User: The target is the Phage-Barnase-EndoU-ColicinE5/D-RelE like nuclease 3 domain-containing protein from Gammaproteobacteria.

Target sequence: MNVLLPGDVSHQVLNNKKTKNARVTNSKGTTSFGQIPKLNSQFPEAEVILKLGDPGFYDLKVKQLKGAFGLRHIWDKHRSEINAQDASDVVKFIENVIRGGAEVLIEYGKDPNKPIILESSSGMVIVELKRPQGEDPYYSIVTAYDRKSHPGTLMGTL

Starting minibinder sequence: MLSKAEKLLIALNIDFYEEMLEENGPKDISEEYIKNRFFSAFEKFSENPDEVTDEELDEYFKEIKELIGEFDSFEELEKEVEDYLAQ

The two are predicted to dock like this:
């Protein structure tokens, strides 16, 4: 498993799609950005992980960007919104959302694959539960952006 | 060789990325940044991505940029792609 410090994620690294599953650490050099408590039988207690990610592609059938997730996606789509100049700034934004005692919301029915929202006064982080064969489950960060209204059900806090 | 369908799908993706970056991204988007997105789209949509040289890839990139320039908007290009693929 590749692990990258935010400072080692150059603009060239952000700009390609290689090693999409590599993990990017928090500012302390560890991979966990926080722990979501057990929410129900479907959503276990597990760590929140940032991956380098993928810029995705435009899918003509659904007329939407698909397959985009992680640091590259946040950088491509949200960097000016969160005032990020490099990967480290994106990492700091995510830490600020989570460090503020983020609420954990479930929004059923909007996106059945990504119903988990972490929300604080600093912004929002959307995660997806991953259950790889033979490994512990974890929540993978899909995207992050400024705080917006979400009609989710509060399930807990980090 | 890229087919017309492949060229249209690649062009659609590049045009989408350029518009997204103009709305949300850095003020000084480099040609290298867009070219890397082209390589990603090329790998996704071409039938035989490993069979081309770097020089051929550069030629395809120029061709795709010219193709995008033939349309006044993303929506116009999208319509063309939909119509072509529906034949």
């Amino acid at each position: 498993m590749n692990v990258l410090l935010p400072g080692d994620v150059s603009h060239q690294v952000l700009n390609n799609k290689k090693t999409k599953n590599a993990r990017v650490t928090n500012s302390k050099g560890t991979t966990s950005f926080g722990q979501i408590p057990k929410l129900n039988s479907q959503f276990p207690e597990a760590e929140v992980i940032l991956k380098l990610g993928d810029p995705g592609f435009y899918d003509l059938k659904v007329k939407q960007l698909k397959g985009a997730f992680g640091l590259r996606h946040i950088w491509d789509k949200h960097r000016s919104e969160i005032n990020a100049q490099d990967a480290s700034d994106v990492v700091k934004f995510i830490e600020n959302v989570i460090r503020g005692g983020a609420e954990v919301l479930i929004e059923y029915g909007k996106d059945p694959n990504k119903p988990i929202i972490l929300e604080s006064s600093s912004g929002m982080v959307i995660v997806e539960l991953k259950r790889p064969q033979g490994e512990d489950p974890y929540y993978s960060i899909v995207t992050a952006y400024d705080r917006k209204s979400h009609p989710g059900t509060l399930m807990g806090t980090l | 060789m890229l087919s017309k369908a492949e060229k249209l799908l690649i062009a659609l993706n590049i045009d989408f990325y350029e518009e997204m970056l103009e709305e949300n991204g850095p003020k000084d988007i480099s040609e290298e940044y867009i070219k890397n997105r082209f390589f990603s789209a090329f790998e996704k949509f071409s039938e035989n991505p490993d069979e081309v040289t770097d020089e051929e890839l550069d030629e395809y990139f120029k061709e795709i940029k010219e193709l995008i320039g033939e349309f006044d908007s993303f929506e116009e290009l999208e319509k063309e792609v939909e119509d072509y693929l529906a034949q």

All structures and binding effects here come from predictions of the complex, not from measurements.

What does D15Y/Y17F do to the binder in the first trial?

Reply: The pair is expected to help, and it becomes the working design. In helix 1, Y17 hydrogen bonds to the backbone of target G56. F17 gives up that bond and rests against target P55 and L65, a nonpolar surface that plausibly suits a plain aromatic ring. Binder M20 also gains contact with target D76. Position 15 has no steady target contact before or after, so Y17F is the likelier contributor, though the two are not tested separately.

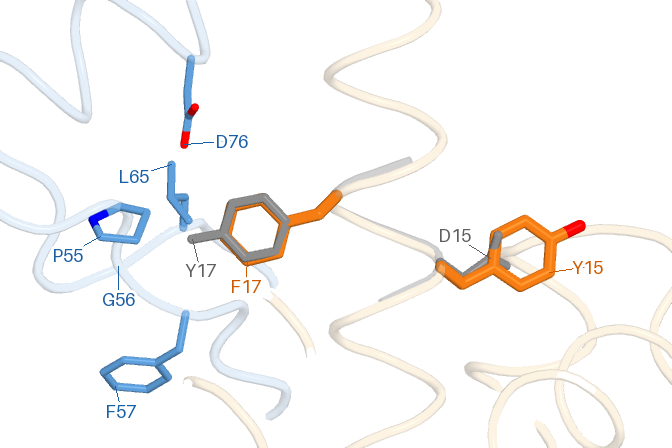
Y17F and D15Y are shown with target P55, G56 and L65, with old side chains in gray, new ones in orange and target residues in blue. Each close-up shows one of several predicted models, with close polar atoms joined by dashes; some don't hold up in repeat predictions, and the text doesn't count them.

User: What about N36A/E43H?

Reply: It ranks about level with the working design, and neither change is kept. In helix 2, shortening N36 to alanine removes most of its packing against target N15. E43 has no steady partner at this stage, and histidine only grazes target K17. Either both effects are small or they offset each other.

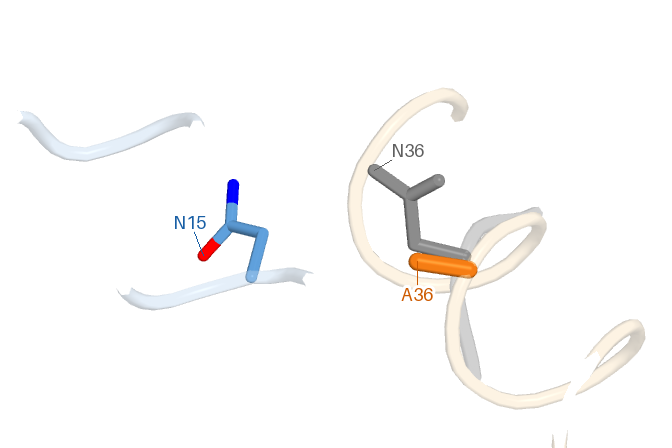
Binder N36A is shown beside target N15.

User: How does F17L/L21Q fare?

Reply: The modelled interaction is essentially unchanged, so the working design stays. L17 loses the ring's packing against target P55 and L65. Meanwhile Q21 hydrogen bonds to target D76 and R79, which L21 only brushes. Elsewhere, binder N13 and S40 gain contact with target F57, while N36 and R37 lose interactions with target N15. The new polar bonds may compensate for the lost packing.

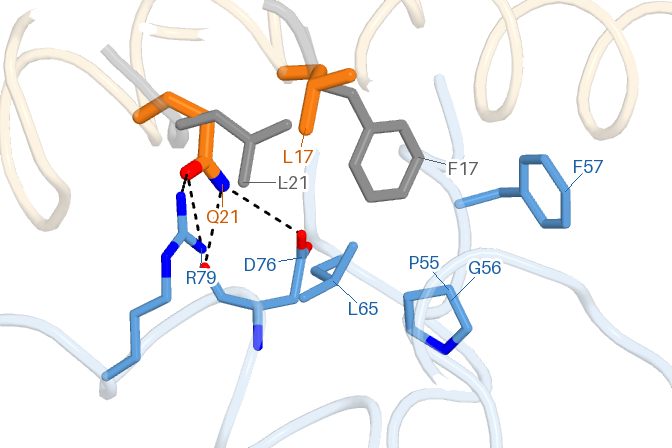
F17L/L21Q is shown with target P55, L65, D76 and R79.

User: What happens with E78L/E82L?

Reply: This variant ranks far lower and is dropped. In helix 4 of the working design, E78 hydrogen bonds to target Y58 and lies against Y58, L60 and K63, while E82 touches L60 and forms a salt bridge with K63. Leucines can supply neither the hydrogen bond nor the charge, which may be why the variant has no reliable placement on the target.

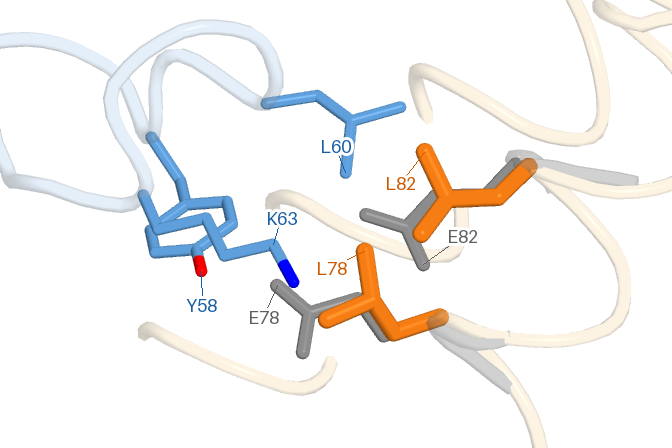
E78L/E82L is overlaid on the working design's pose, near target Y58, L60 and K63.

User: And R37Y/F74L?

Reply: Predicted binding stays about the same, and the pair is not adopted. Binder R37 forms a salt bridge with target D76, hydrogen bonds to the backbone of target N15 and touches P55. Tyrosine loses the N15 contacts but still meets P55 and hydrogen bonds to D76, so it may be a partial substitute. L74 gives up most of F74's contact with target Y58. Elsewhere, binder E78 gains a salt bridge with target K63, and binder N13 reaches target F57.

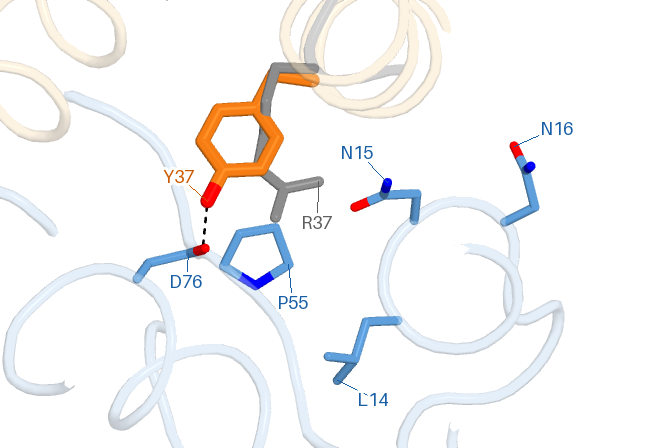
R37Y is shown among target N15, P55 and D76.

User: What is predicted for F16M/E78D?

Reply: It is expected to be a much weaker binder, with no dependable bound arrangement. Binder F16 normally sits against target Y58 and L65, and methionine replaces its broad ring with a flexible chain. Aspartate keeps E78's charge but is shorter, so it may not reach target Y58. Either change could be responsible.

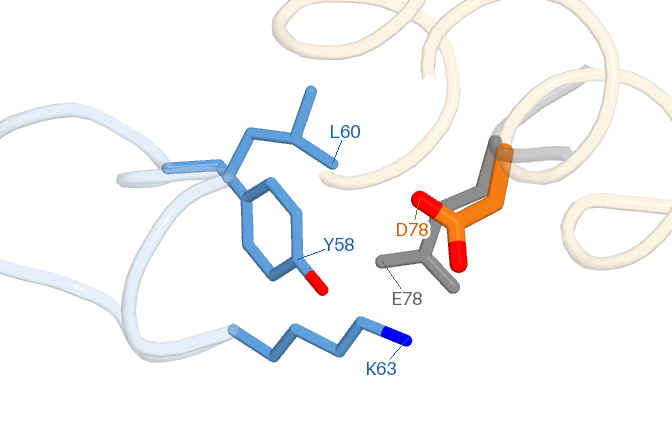
E78D is placed on the working design's pose beside target Y58, L60 and K63.

User: How does S40K/E78N compare?

Reply: The modelled interaction gets far weaker, and the new contacts cannot be trusted. Binder S40 lies against target K17, so a lysine there could bring like charges together. Asparagine at 78 lacks both the reach and the charge of glutamate, which probably suits target Y58 and K63 less well.

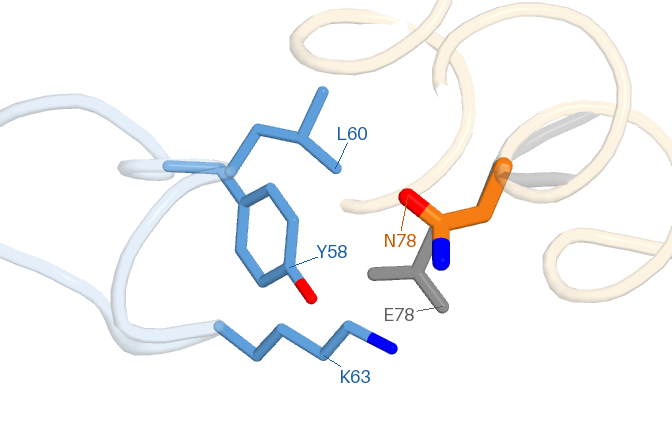
E78N is superimposed on the working design's pose, with target Y58, L60 and K63.

User: What does F16I/N24Y do?

Reply: It is expected to hurt badly, leaving the binder's position uncertain. Isoleucine removes the F16 ring from target Y58 and L65. Binder N24 lies against target K77, and its backbone hydrogen bonds to target S80, an arrangement that a bulky tyrosine might disturb. The trial cannot separate these possibilities.

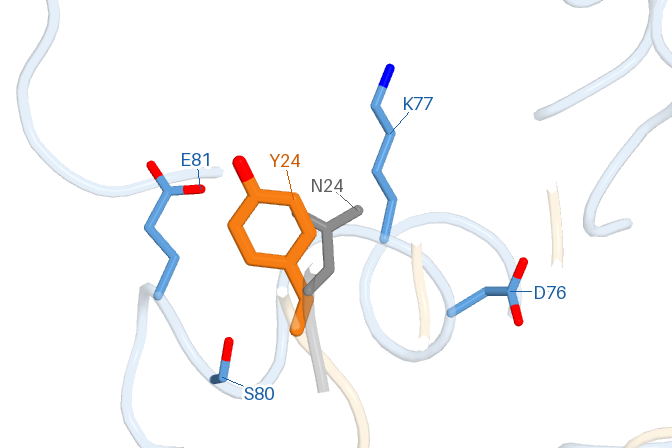
N24Y is shown near target D76, K77 and S80.

User: What about M20R/F74L?

Reply: This ranks lower, so the working design stands. Like M20, R20 lies against target D76 and K77. It adds a salt bridge to D76 but also puts positive charge close to K77, and binder N24 loses its packing on that lysine. L74 again only skims target Y58. Because F74L is tolerated alongside R37Y, repulsion at position 20 is a reasonable suspect, though an unproven one.

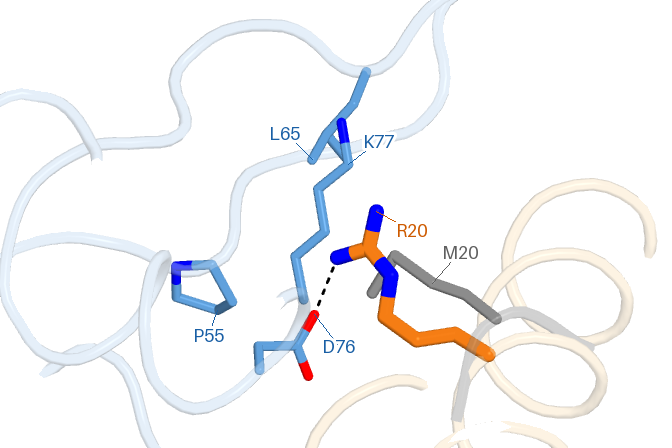
M20R is shown with target P55, L65, D76 and K77.

User: How does N13M/E82P turn out?

Reply: Predicted binding is much weaker, and no convincing complex emerges. Binder N13 rests against target Y58 and hydrogen bonds to its backbone, a bond methionine is poorly equipped to replace. Proline at 82 removes the charge that pairs with target K63 and may also distort helix 4.

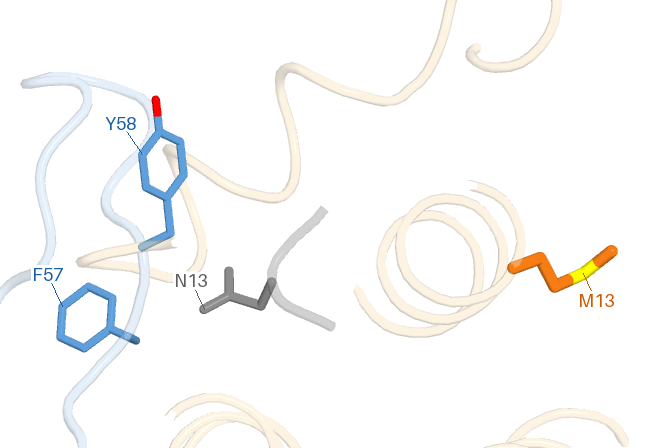
N13M is overlaid on the working design's pose next to target F57 and Y58.

User: And N13L/I29W?

Reply: The variant ranks far below the working design, without a settled binding position. Leucine is close to asparagine in size, but its side chain cannot hydrogen bond to the backbone of target Y58, suggesting that polarity matters at 13. However, binder I29, a loop residue that only brushes target R79, becomes much larger and could cause trouble of its own.

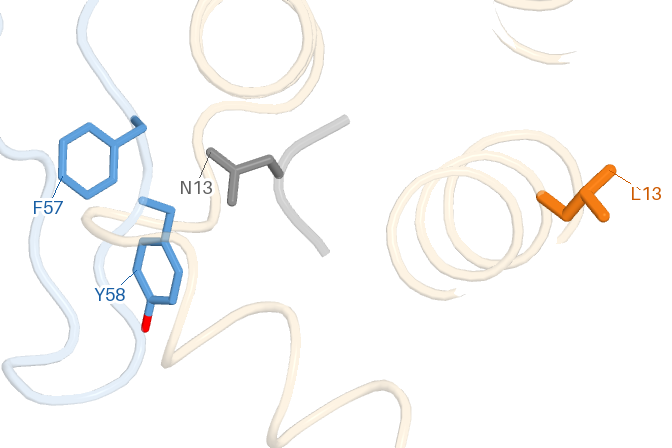
N13L is placed on the working design's pose by target F57 and Y58.

User: What comes of L12A/F45Y?

Reply: These changes are expected to hurt greatly, and the resulting interface is too uncertain to read. Binder L12 covers part of target Y58 and L60, and alanine is probably too small to do that. Binder F45 makes only glancing contact with target F57 and Y58, although an added hydroxyl might upset the binder's own packing.

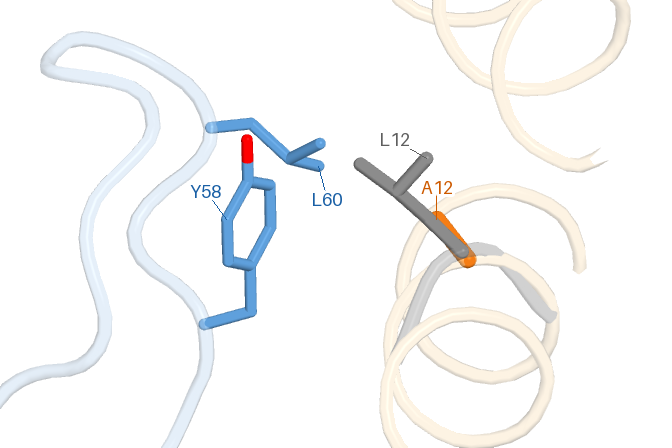
L12A is shown with target Y58 and L60.

User: What is the effect of F17R/N24L?

Reply: The modelled interaction becomes much weaker, with no trustworthy placement. Arginine introduces a charge where F17 meets nonpolar target P55 and L65. Leucine makes position 24 nonpolar beside polar target K77 and S80. Both look like chemical mismatches, but their shares of the loss are unknown.

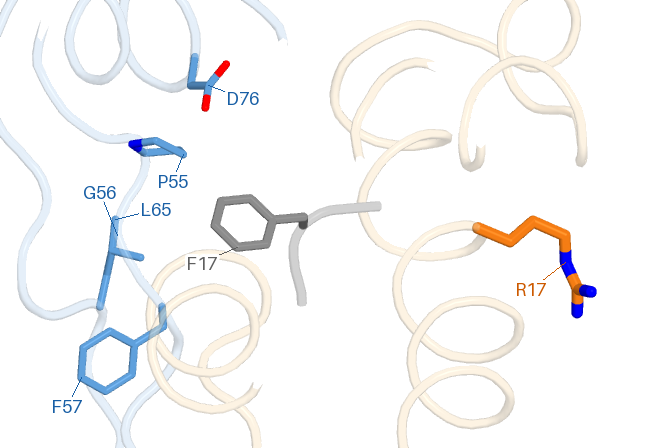
F17R is superimposed on the working design's pose near target P55, L65 and D76.

User: How about L12M/N13F?

Reply: It is expected to be a far weaker binder, and where it would sit is unclear. Both original residues touch target Y58. Phenylalanine adds bulk and cannot make N13's side-chain hydrogen bond, while methionine reshapes the contact at 12. The result fits a need for that bond, although the N13M, N13L and N13F variants each carry a second change.

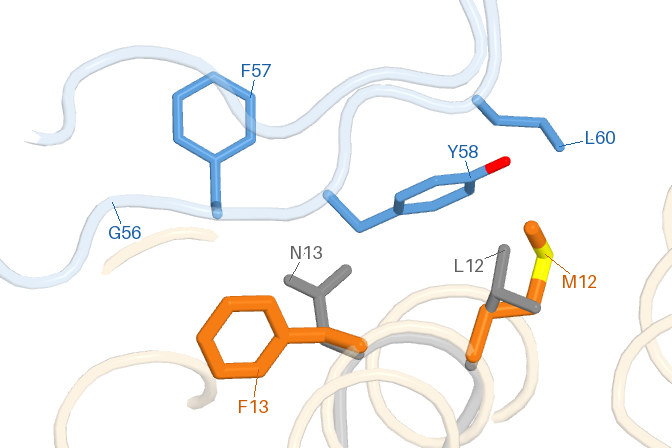
L12M/N13F is overlaid on the working design's pose with target F57, Y58 and L60.

User: What does E78W/E82Y give?

Reply: It ranks far lower. W78 still hydrogen bonds to target Y58 and lies against Y58, L60 and K63, so its contacts alone do not explain the drop. Y82 loses the salt bridge to target K63 and most of the contact with L60. As with E78L/E82L, removing both negative charges near that lysine is a plausible cause.

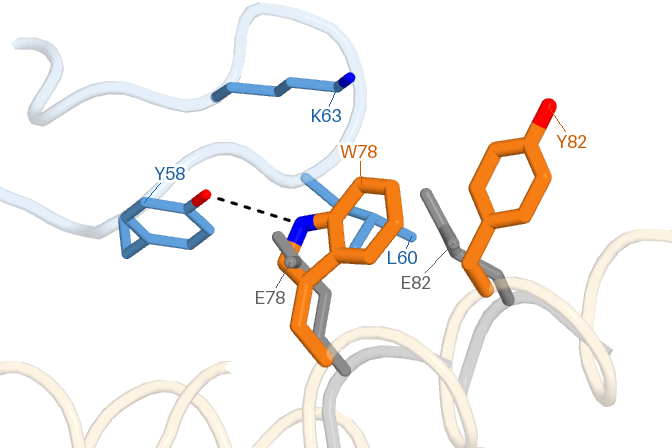
E78W/E82Y is shown facing target Y58, L60 and K63.

User: What happens with N24Q/P26L?

Reply: The modelled interaction gets stronger, and both changes enter the working design. Q24 keeps N24's packing against target K77, adds packing against S80, and hydrogen bonds to the backbone of target D76, K77 and S80 as well as to the S80 side chain. Glutamine's extra length appears to bring its amide within reach of these groups. In the binder's loop, P26 only grazes target R79, and L26 only grazes R79 and S80. The contacts point to Q24, though a contribution from the loop cannot be excluded.

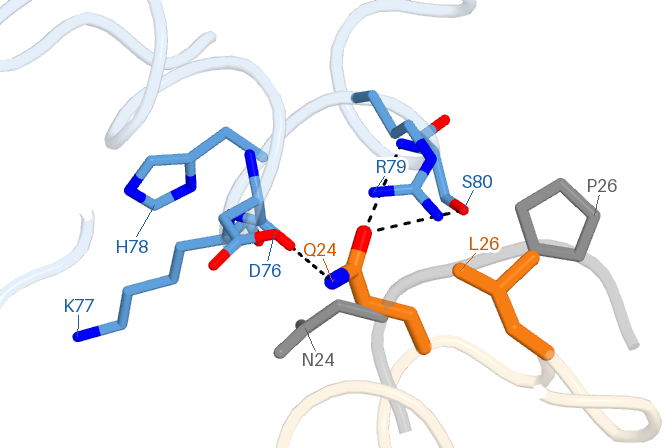
N24Q/P26L is shown alongside target D76, K77, R79 and S80.

User: And K7A/S40D?

Reply: This ranks higher than the updated working design and replaces it. S40 by now makes only faint contact with target K17, whereas D40 settles against it, plausibly helped by their opposite charges. Binder N36 trades its packing against target N15 for a hydrogen bond to that residue's backbone. Position 7 has no steady target contact in either form, but alanine could help indirectly by favoring the helix.

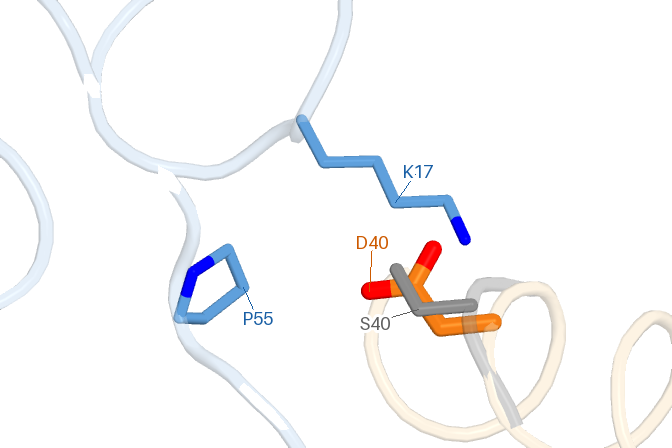
S40D is shown with target K17 and P55.

User: What does D54E/Y84F do?

Reply: The pair is expected to hurt severely and is not kept. Neither D54 in binder helix 3 nor Y84 in helix 4 has a steady target contact, yet the variant cannot be placed reliably. The contacts do not explain this result.

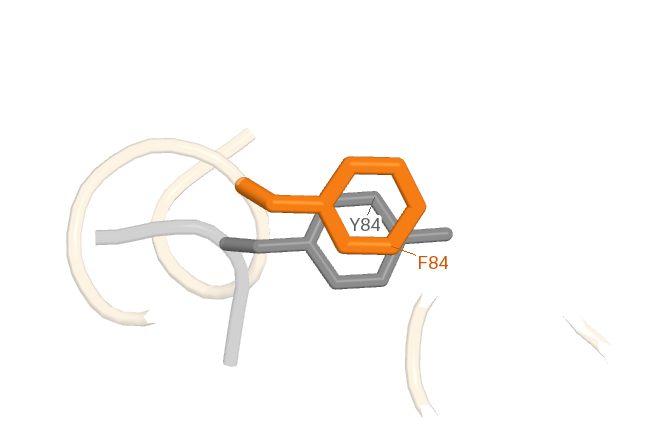
Y84F is overlaid on the working design's pose, with no target residue near enough to draw.

User: Which design is best overall?

Reply: The one carrying K7A/D15Y/Y17F/N24Q/P26L/S40D. It ranks far higher than the starting design, and its interface is predicted with confidence.

Final sequence: MLSKAEALLIALNIYFFEEMLEEQGLKDISEEYIKNRFFDAFEKFSENPDEVTDEELDEYFKEIKELIGEFDSFEELEKEVEDYLAQ

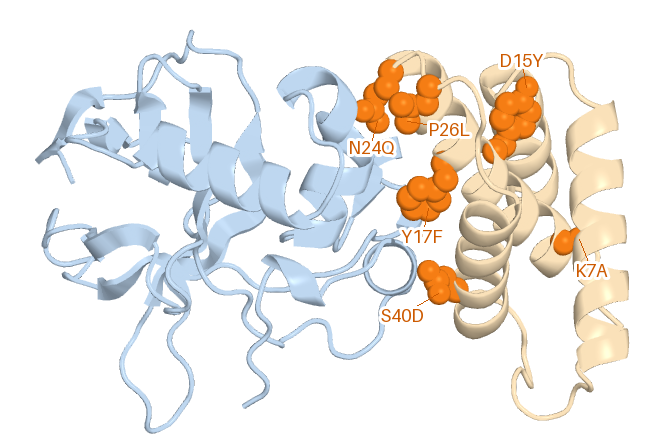
The whole final complex is shown with the target in pale blue, the binder in pale orange and side chains that differ from the start as orange spheres.

User: What does this target want from a binder?

Reply: The predictions favor nonpolar cover over target P55, F57, Y58, L60 and L65, supplied by binder L12, F16, F17, F74 and V81. Within that patch they favor precise polar partners: binder N13 for the backbone of target Y58, and E78 for its side chain. Glutamates at both 78 and 82 appear to suit target K63.

Around target D76, K77 and S80, the favored side chains are an uncharged M20 and a long amide, Q24, with binder Y33 hydrogen bonding to D76. Along helix 2, binder N36 and R37 bond to the backbone of target N15, and K44 lies against target F57. Acidic residues face target K17, with D40 touching it and E43 forming a salt bridge in the final model. Positions 17, 36, 37, 43 and 74 tolerate some substitutions in the combinations tried.

Since all changes come in pairs, lessons about single positions remain inferences. With that limit, the predictions favor avoiding nonpolar replacements for N13, large hydrophobic residues at 24, positive charge at 17, 20 or 40, and any loss of L12, the F16 ring or the glutamates at 78 and 82.